Student: The target is a response regulator receiver from Runella: MTNELLLIDDDKFFIMMAKKMVAKCALHPSPLTFENGRLALDHLKEVYNTENVFILLLDINMPIMDGWGLLEGLKAFASPENTFVVMVTSSTDEADIKKAHQSPFVVDYLTKPLMSHTLNRLRDIPALHPFFLPKN

The starting nanobody, numbered sequentially, is: QVQLQESGGGLVQAGGSLRLSCAASGSIFSIFYMGWYRQAPGKEREFVAGIFSGGLTYYADSVKGRFTISRDNDTVYLQMNSLKPEDTAVYYCAADLTGSGGLGILESYWGQGTQVTVSS

Predicted structure:
Amino acid sequence: MTNELLLIDDDKFFIMMAKKMVAKCALHPSPLTFENGRLALDHLKEVYNTENVFILLLDINMPIMDGWGLLEGLKAFASPENTFVVMVTSSTDEADIKKAHQSPFVVDYLTKPLMSHTLNRLRDIPALHPFFLPKN
Amino acid sequence: QVQLQESGGGLVQAGGSLRLSCAASGSIFSIFYMGWYRQAPGKEREFVAGIFSGGLTYYADSVKGRFTISRDNDTVYLQMNSLKPEDTAVYYCAADLTGSGGLGILESYWGQGTQVTVSS
């Protein structure tokens, strides 16, 4: 029983900082990174199964396939019981927050920048808590 | 408002068994996940066992083979066998509900806890 943490954002500086924050918060030892929704979706289609857990930190605005496109693509094969999406985006637009609420995969919505206290709050979601490393 | 009530805690000798129950009540729309967590004095809360609405279960490595989680409607149970002094903690029930309308973004609820004490 393994879990994957996916960082999905086209901003390479943000990805570099997010990897450091994930390590600082001891969330996962080796997050995967993807610069758009197409690459992330293709990876998931290849490796998806119901015995593993997939946690996605997903930006909305990306080239080729945006965060909404990825969420739509997940419906074809994924279950919300082993695939969890946390939106991590600059958007505070009420329409985006409302649209995220309509996805069965989205369990939380975080605005950038990622802060350690905000990222650690994910541990307080009971369903997600067991899939993170113990704090140091 | 949703309320979670734990019961079944107590004092037991090492090697013994206890069965915890947690009943969810209130404005319950859809229970996505229910789980058990524990906190010993001076330690952080840790995951014990969890069950999703579709029946998928997970266990912490420290309790595998000794503890069994099960669910009947809005009540979750934890059968704890072969108890060890290291299992001594306050045990909390937790639930993640989909919001009204049964859609994503979870609403999380925690019980007040029940004490389990395992003497050597």
């Amino acid at each position: 029983m393994t879990n994957e943490l996916l960082l999905i954002d086209d901003d390479k500086f943000f990805i570099m900082m997010a990897k450091k924050m994930v390590a600082k918060c001891a969330l996962h030892p080796s997050p995967l990174t993807f610069e758009n929704g197409r690459l992330a979706l293709d990876h998931l289609k290849e490796v998806y199964n119901t015995e593993n857990v997939f946690i996605l930190l997903l930006d909305i605005n990306m080239p080729i396939m945006d965060g909404w496109g990825l969420l739509e693509g997940l419906k074809a094969f994924a279950s919300p019981e082993n695939t969890f999406v946390v939106m991590v985006t600059s958007s505070t637009d009420e329409a985006d927050i409302k649209k995220a609420h309509q996805s069965p995969f989205v369990v939380d919505y975080l605005t950038k920048p990622l802060m350690s206290h905000t990222l650690n709050r994910l541990r307080d979601i009971p369903a997600l808590h067991p899939f993170f490393l113990p704090k140091n | 408002q949703v309320q979670l009530q734990e019961s079944g805690g107590g004092l037991v000798q090492a090697g013994g068994s206890l069965r915890l129950s947690c009943a969810a009540s209130g404005s319950i729309f859809s229970i996505f996940y229910m789980g058990w967590y524990r906190q010993a004095p001076g330690k952080e809360r840790e995951f014990v066992a969890g069950i999703f609405s579709g029946g998928l279960t997970y266990y912490a490595d420290s309790v595998k083979g000794r503890f069994t989680i099960s669910r009947d409607n809005d009540t979750v149970y934890l059968q704890m066998n072969s108890l060890k002094p290291e299992d001594t903690a306050v045990y909390y029930c937790a639930a993640d509900l989909t919001g009204s309308g049964g859609l994503g973004i979870l609403e999380s609820y925690w019980g007040q806890g029940t004490q389990v004490t395992v003497s050597s």

All structures and outcomes here come from computation rather than measurement.

Is the binder mutation L56R predicted to be harmful or helpful?

Tutor: Helpful, apparently. In CDR2, L56 only grazes the target's E81. Arginine rests against E81 and hydrogen-bonds to the backbone of target T50, so its reach and positive charge probably suit this acidic spot. L56R is carried forward.

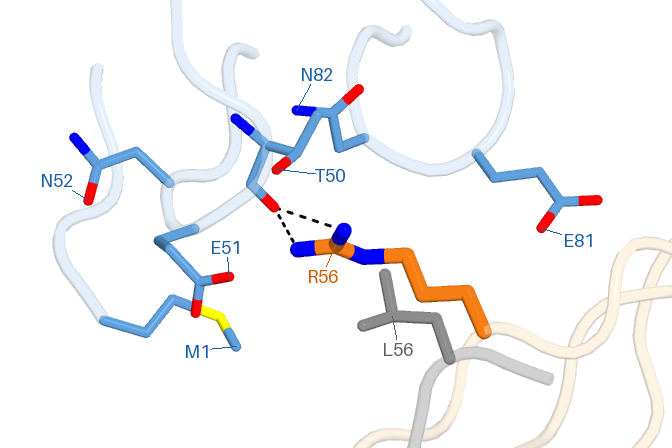
L56R near target T50 and E81, with the old side chain gray, the new one orange and target residues blue. Only one of the repeated predictions is pictured each time, with dashes for its possible hydrogen bonds; the text follows the consensus of the predictions, so the two can differ.

Student: Could you check whether R56E gives the target a stronger partner than the best design so far?

Tutor: No, a weaker one is predicted. The binder shifts pose, trading its contacts with target T50 and E81 for a salt bridge to K20. Repulsion from E81 may be responsible. R56 stays.

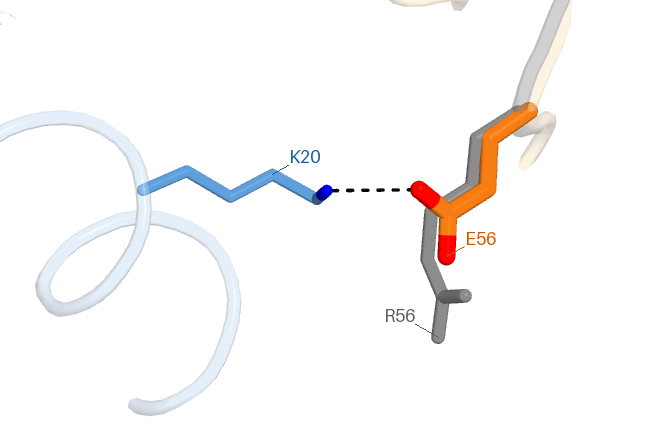
R56E near target K20, with the old binder laid onto the new pose.

Student: Does Y33P render the binder less effective?

Tutor: Yes, far less effective in the prediction. Y33, in CDR1, lies against target P126 and A127, whereas the proline variant has no reliable placement. Proline removes the aromatic ring and may also distort the backbone.

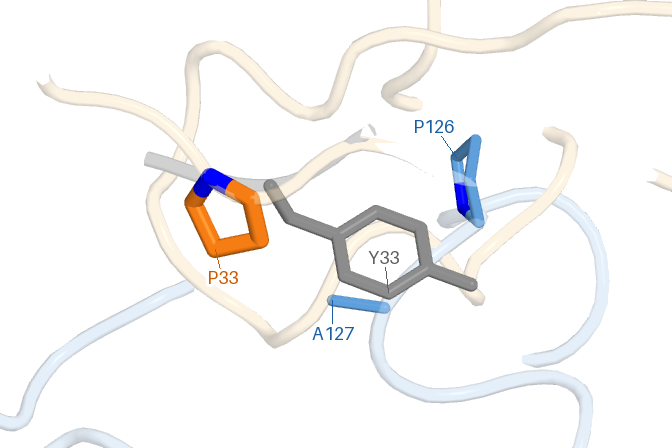
Y33P near target P126 and A127, with the variant laid onto the earlier pose.

Student: Say whether G54R/S108Y raises predicted binding.

Tutor: It doesn't; it lowers it sharply. In CDR2, R54 keeps glycine's backbone hydrogen bond to target E81 and adds packing there. In CDR3, Y108 extends serine's contact with target P126 to D124 and I125, while binder L103 loses target Q102. The added bulk may fit poorly, but neither mutation can be singled out.

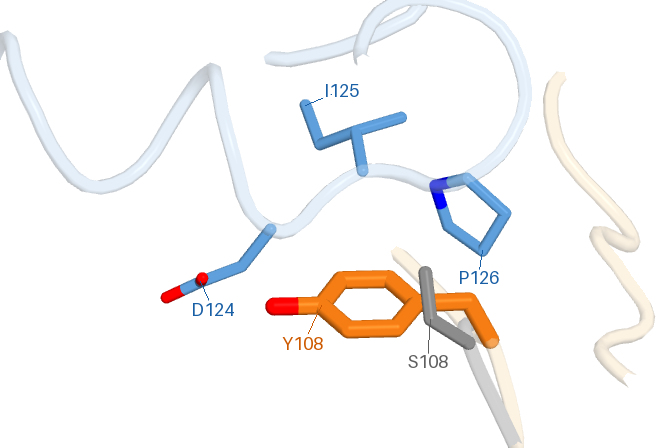
S108Y near target D124, I125 and P126.

Student: Would you expect T98R/S100R to destabilise the complex?

Tutor: No, the complex is predicted to be stabilised. Neither original CDR3 residue has a lasting target contact. R98 now hydrogen-bonds to the backbone of target P104 and V106, while R100 remains unengaged. Arginine's long reach and hydrogen-bond donors make R98 a plausible contributor, though it isn't tested alone. Both mutations are kept.

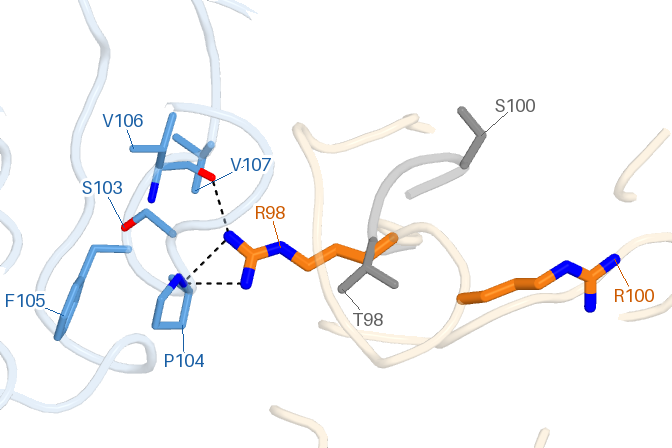
T98R/S100R with target residues S103 through V107.

Student: Sort F52W/D96W into a predicted bin: stronger binder, weaker binder or no change.

Tutor: Much weaker binder, by prediction. F52 in CDR2 nestles against target E81, F84 and A127, while D96 in CDR3 touches P126 and hydrogen-bonds to the A127 backbone. With two tryptophans, no convincing pose emerges, perhaps because they crowd this patch.

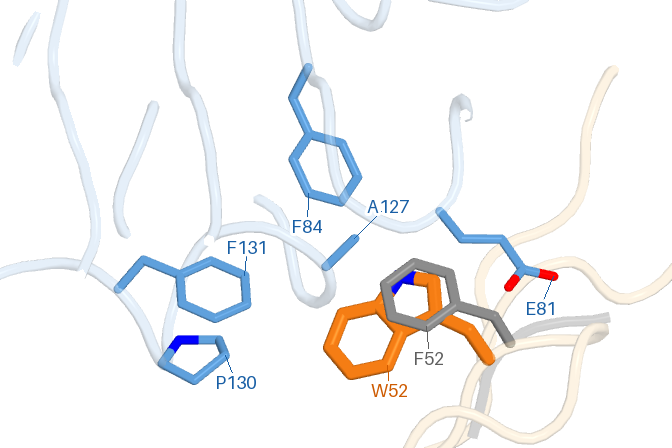
F52W near target E81, F84 and A127.

Student: Is Y33F/Y58F harmful or helpful?

Tutor: Harmful, the predictions suggest. Each ring loses its hydroxyl. F33 still meets target P126 and A127. In CDR2, F58 gives up tyrosine's hydrogen bond to the target's E81 backbone and its packing with M1 and V53, keeping F131 and adding P130. Binder W110 gains a hydrogen bond to the target's D124 backbone. Either mutation could account for the decline.

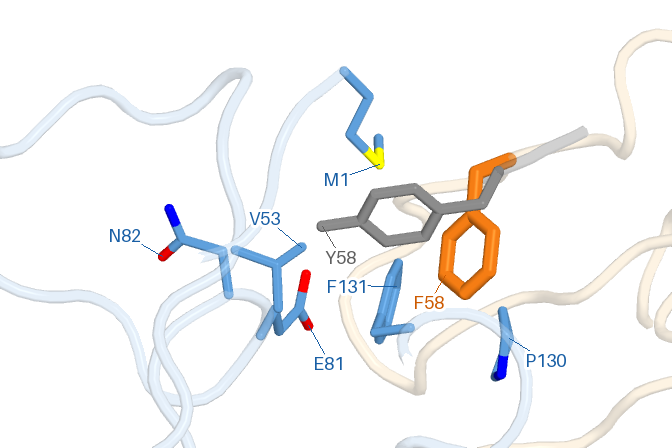
Y58F near target M1, V53, E81, P130 and F131.

Student: Could you check whether Y58T makes a stronger partner?

Tutor: No, a roughly equivalent one is predicted. The short threonine loses all of tyrosine's steady contacts, while binder W110 again bonds to the target's D124 backbone. Y58 stays, but seems dispensable. That casts suspicion on Y33F in the previous variant, without proving it responsible.

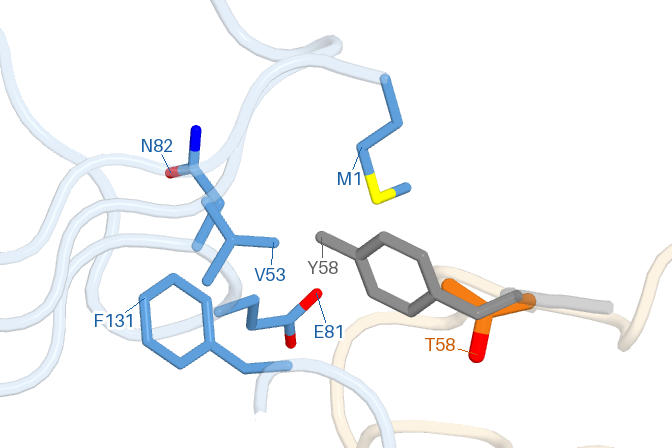
Y58T near target M1, V53, E81 and F131.

Student: Does Y33L/D96L make the binder less effective?

Tutor: Yes, much less effective as modelled. L33 only brushes target P126 and A127. L96 packs against both, but cannot make aspartate's hydrogen bond. Binder F32 also loses target P80 and F84, and binder A94 loses P126. New contacts from binder F47 to target H129 and binder L103 to target K98 apparently don't compensate.

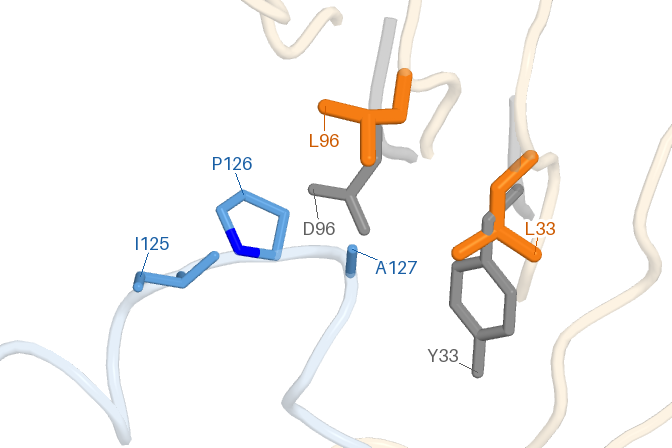
Y33L/D96L near target I125, P126 and A127.

Student: Say whether F52K raises binding.

Tutor: It doesn't; predicted binding falls steeply. Lysine touches target E81 and hydrogen-bonds to its backbone, but abandons F84 and A127. Binder F32 picks up A127, while binder Y58 loses target V53. A flexible, charged chain seems a poor replacement for a ring on this largely nonpolar patch.

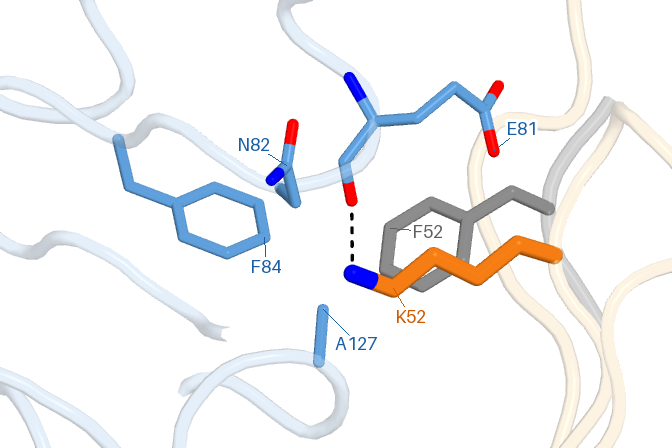
F52K near target E81, F84 and A127.

Student: Would you expect F52Y to destabilise the complex?

Tutor: Yes, the complex is likely destabilised, and greatly. Tyrosine retains phenylalanine's three target contacts and adds a hydrogen bond to the A127 backbone. Binder F32 also gains A127, though binder Y58 loses its bond to target E81. These contacts hardly explain so large a drop; perhaps the hydroxyl is costly to bury.

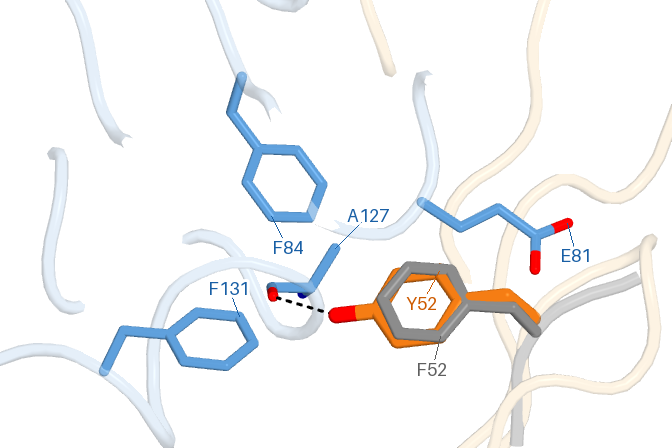
F52Y near target E81, F84, A127 and F131.

Student: Which bin does Y33L alone belong in: stronger, weaker or unchanged?

Tutor: Much weaker, according to the prediction. Without tyrosine against target P126 and A127, the binder finds no dependable pose. Y33L therefore suffices for a large loss, leaving the effect of D96L unresolved.

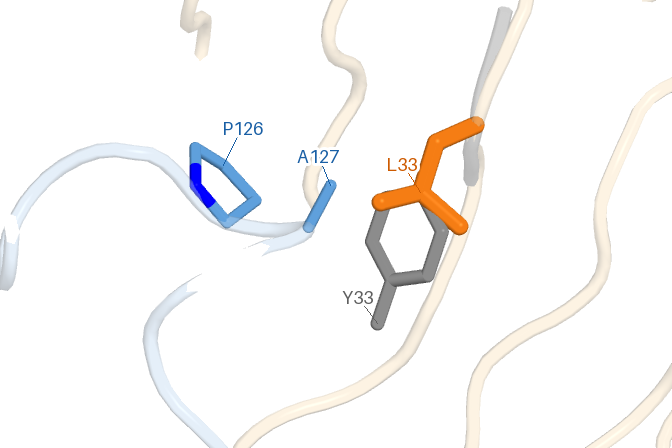
Y33L near target P126 and A127, with the variant laid onto the earlier pose.

Student: Is Y33V harmful or helpful?

Tutor: Very harmful in the model, and the pose is again uncertain. Like leucine and proline, valine lacks the broad aromatic face that probably suits the ring of target P126 and its neighbour A127.

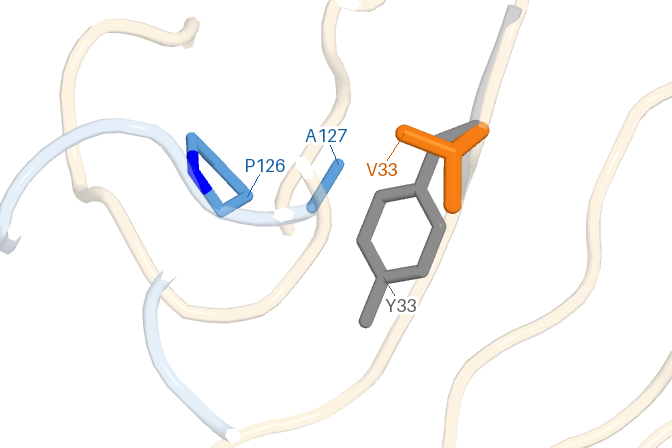
Y33V near target P126 and A127, with the variant laid onto the earlier pose.

Student: Could you check whether F52W alone gives a stronger partner?

Tutor: No, a far weaker one is predicted. The binder docks differently: tryptophan leaves target E81, F84 and A127 to pack against V107 and P126 and hydrogen-bond to the V107 backbone. The larger ring may not fit phenylalanine's space. The earlier double-tryptophan result thus tells us little about D96.

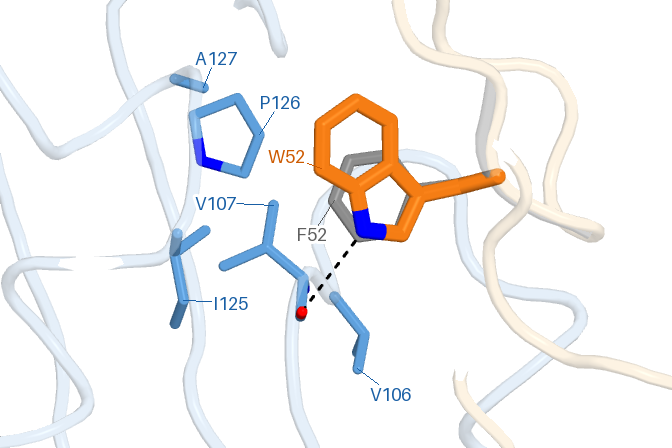
F52W near target V107 and P126, with the old binder laid onto the new pose.

Student: Does G104P render the binder less effective?

Tutor: No, it is predicted to be more effective. This CDR3 glycine makes a backbone hydrogen bond with target H101, while proline has no persistent contact. Elsewhere, binder L103 gains target I97, binder R56 adds a backbone hydrogen bond to target E81, and binder F32 exchanges target P80 for A127. Proline may stiffen the loop in a favorable shape. G104P is carried forward.

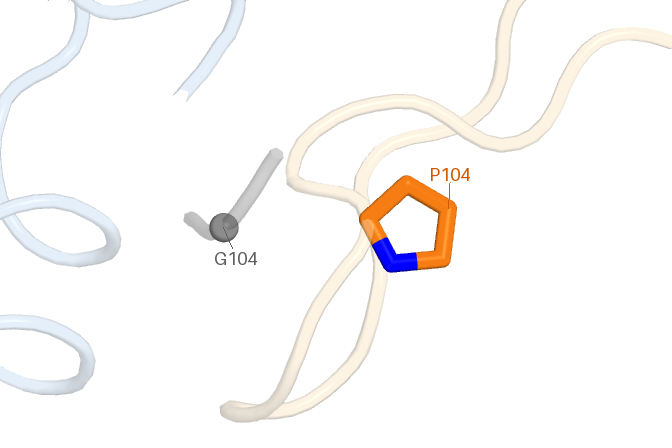
G104P, with the old binder laid onto the new pose and no target residue close enough to draw.

Student: Say whether R100L raises binding.

Tutor: It doesn't; it lowers predicted binding. Both side chains merely skim target H101, and binder R56 gains a contact with target N82, so contacts don't explain the loss. This largely unengaged position may prefer a charged side chain to a greasy one. R100 stays.

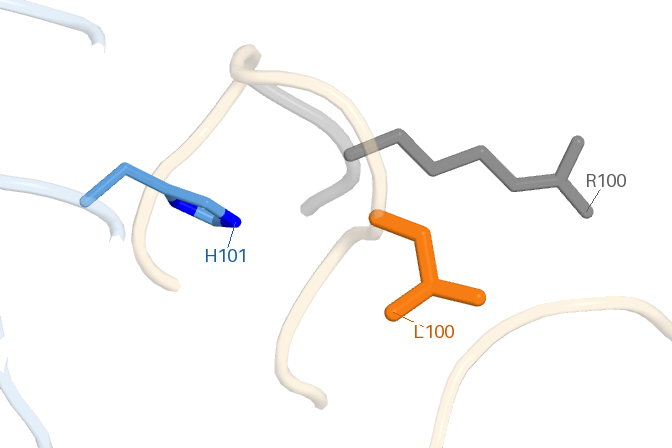
R100L near target H101.

Student: Which design is best overall, and what does this target want?

Tutor: The best carries L56R/T98R/S100R/G104P and is predicted to bind far better than the starting nanobody, with a confidently modelled interface: QVQLQESGGGLVQAGGSLRLSCAASGSIFSIFYMGWYRQAPGKEREFVAGIFSGGRTYYADSVKGRFTISRDNDTVYLQMNSLKPEDTAVYYCAADLRGRGGLPILESYWGQGTQVTVSS

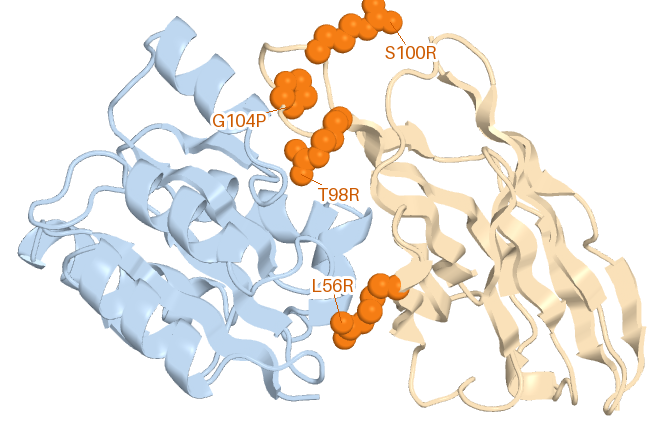
The final complex, with the target pale blue, the binder pale orange and side chains that differ from the start as orange spheres.

Tutor: The predictions favor an aromatic core: binder Y33 against target P126 and A127, and binder F52 against target E81, F84 and A127. Every variant altering either does worse. Binder D96 and framework Y37 add hydrogen bonds to the target backbone here, and binder I105 and L106 cover target V107, though none is tested individually.

Around that core, the predictions favor arginine at binder position 56, reaching target T50 and E81, and the R98/R100 pair, with R98 bonding to the target's backbone at P104 and V106. They also favor proline at binder position 104, probably for loop shape, while position 58 tolerates threonine.

They argue against aliphatic residues at binder position 33, added size, polarity or charge at 52, glutamate at 56, leucine at 100 and the G54R/S108Y combination. Extra contacts alone do not ensure better predicted binding.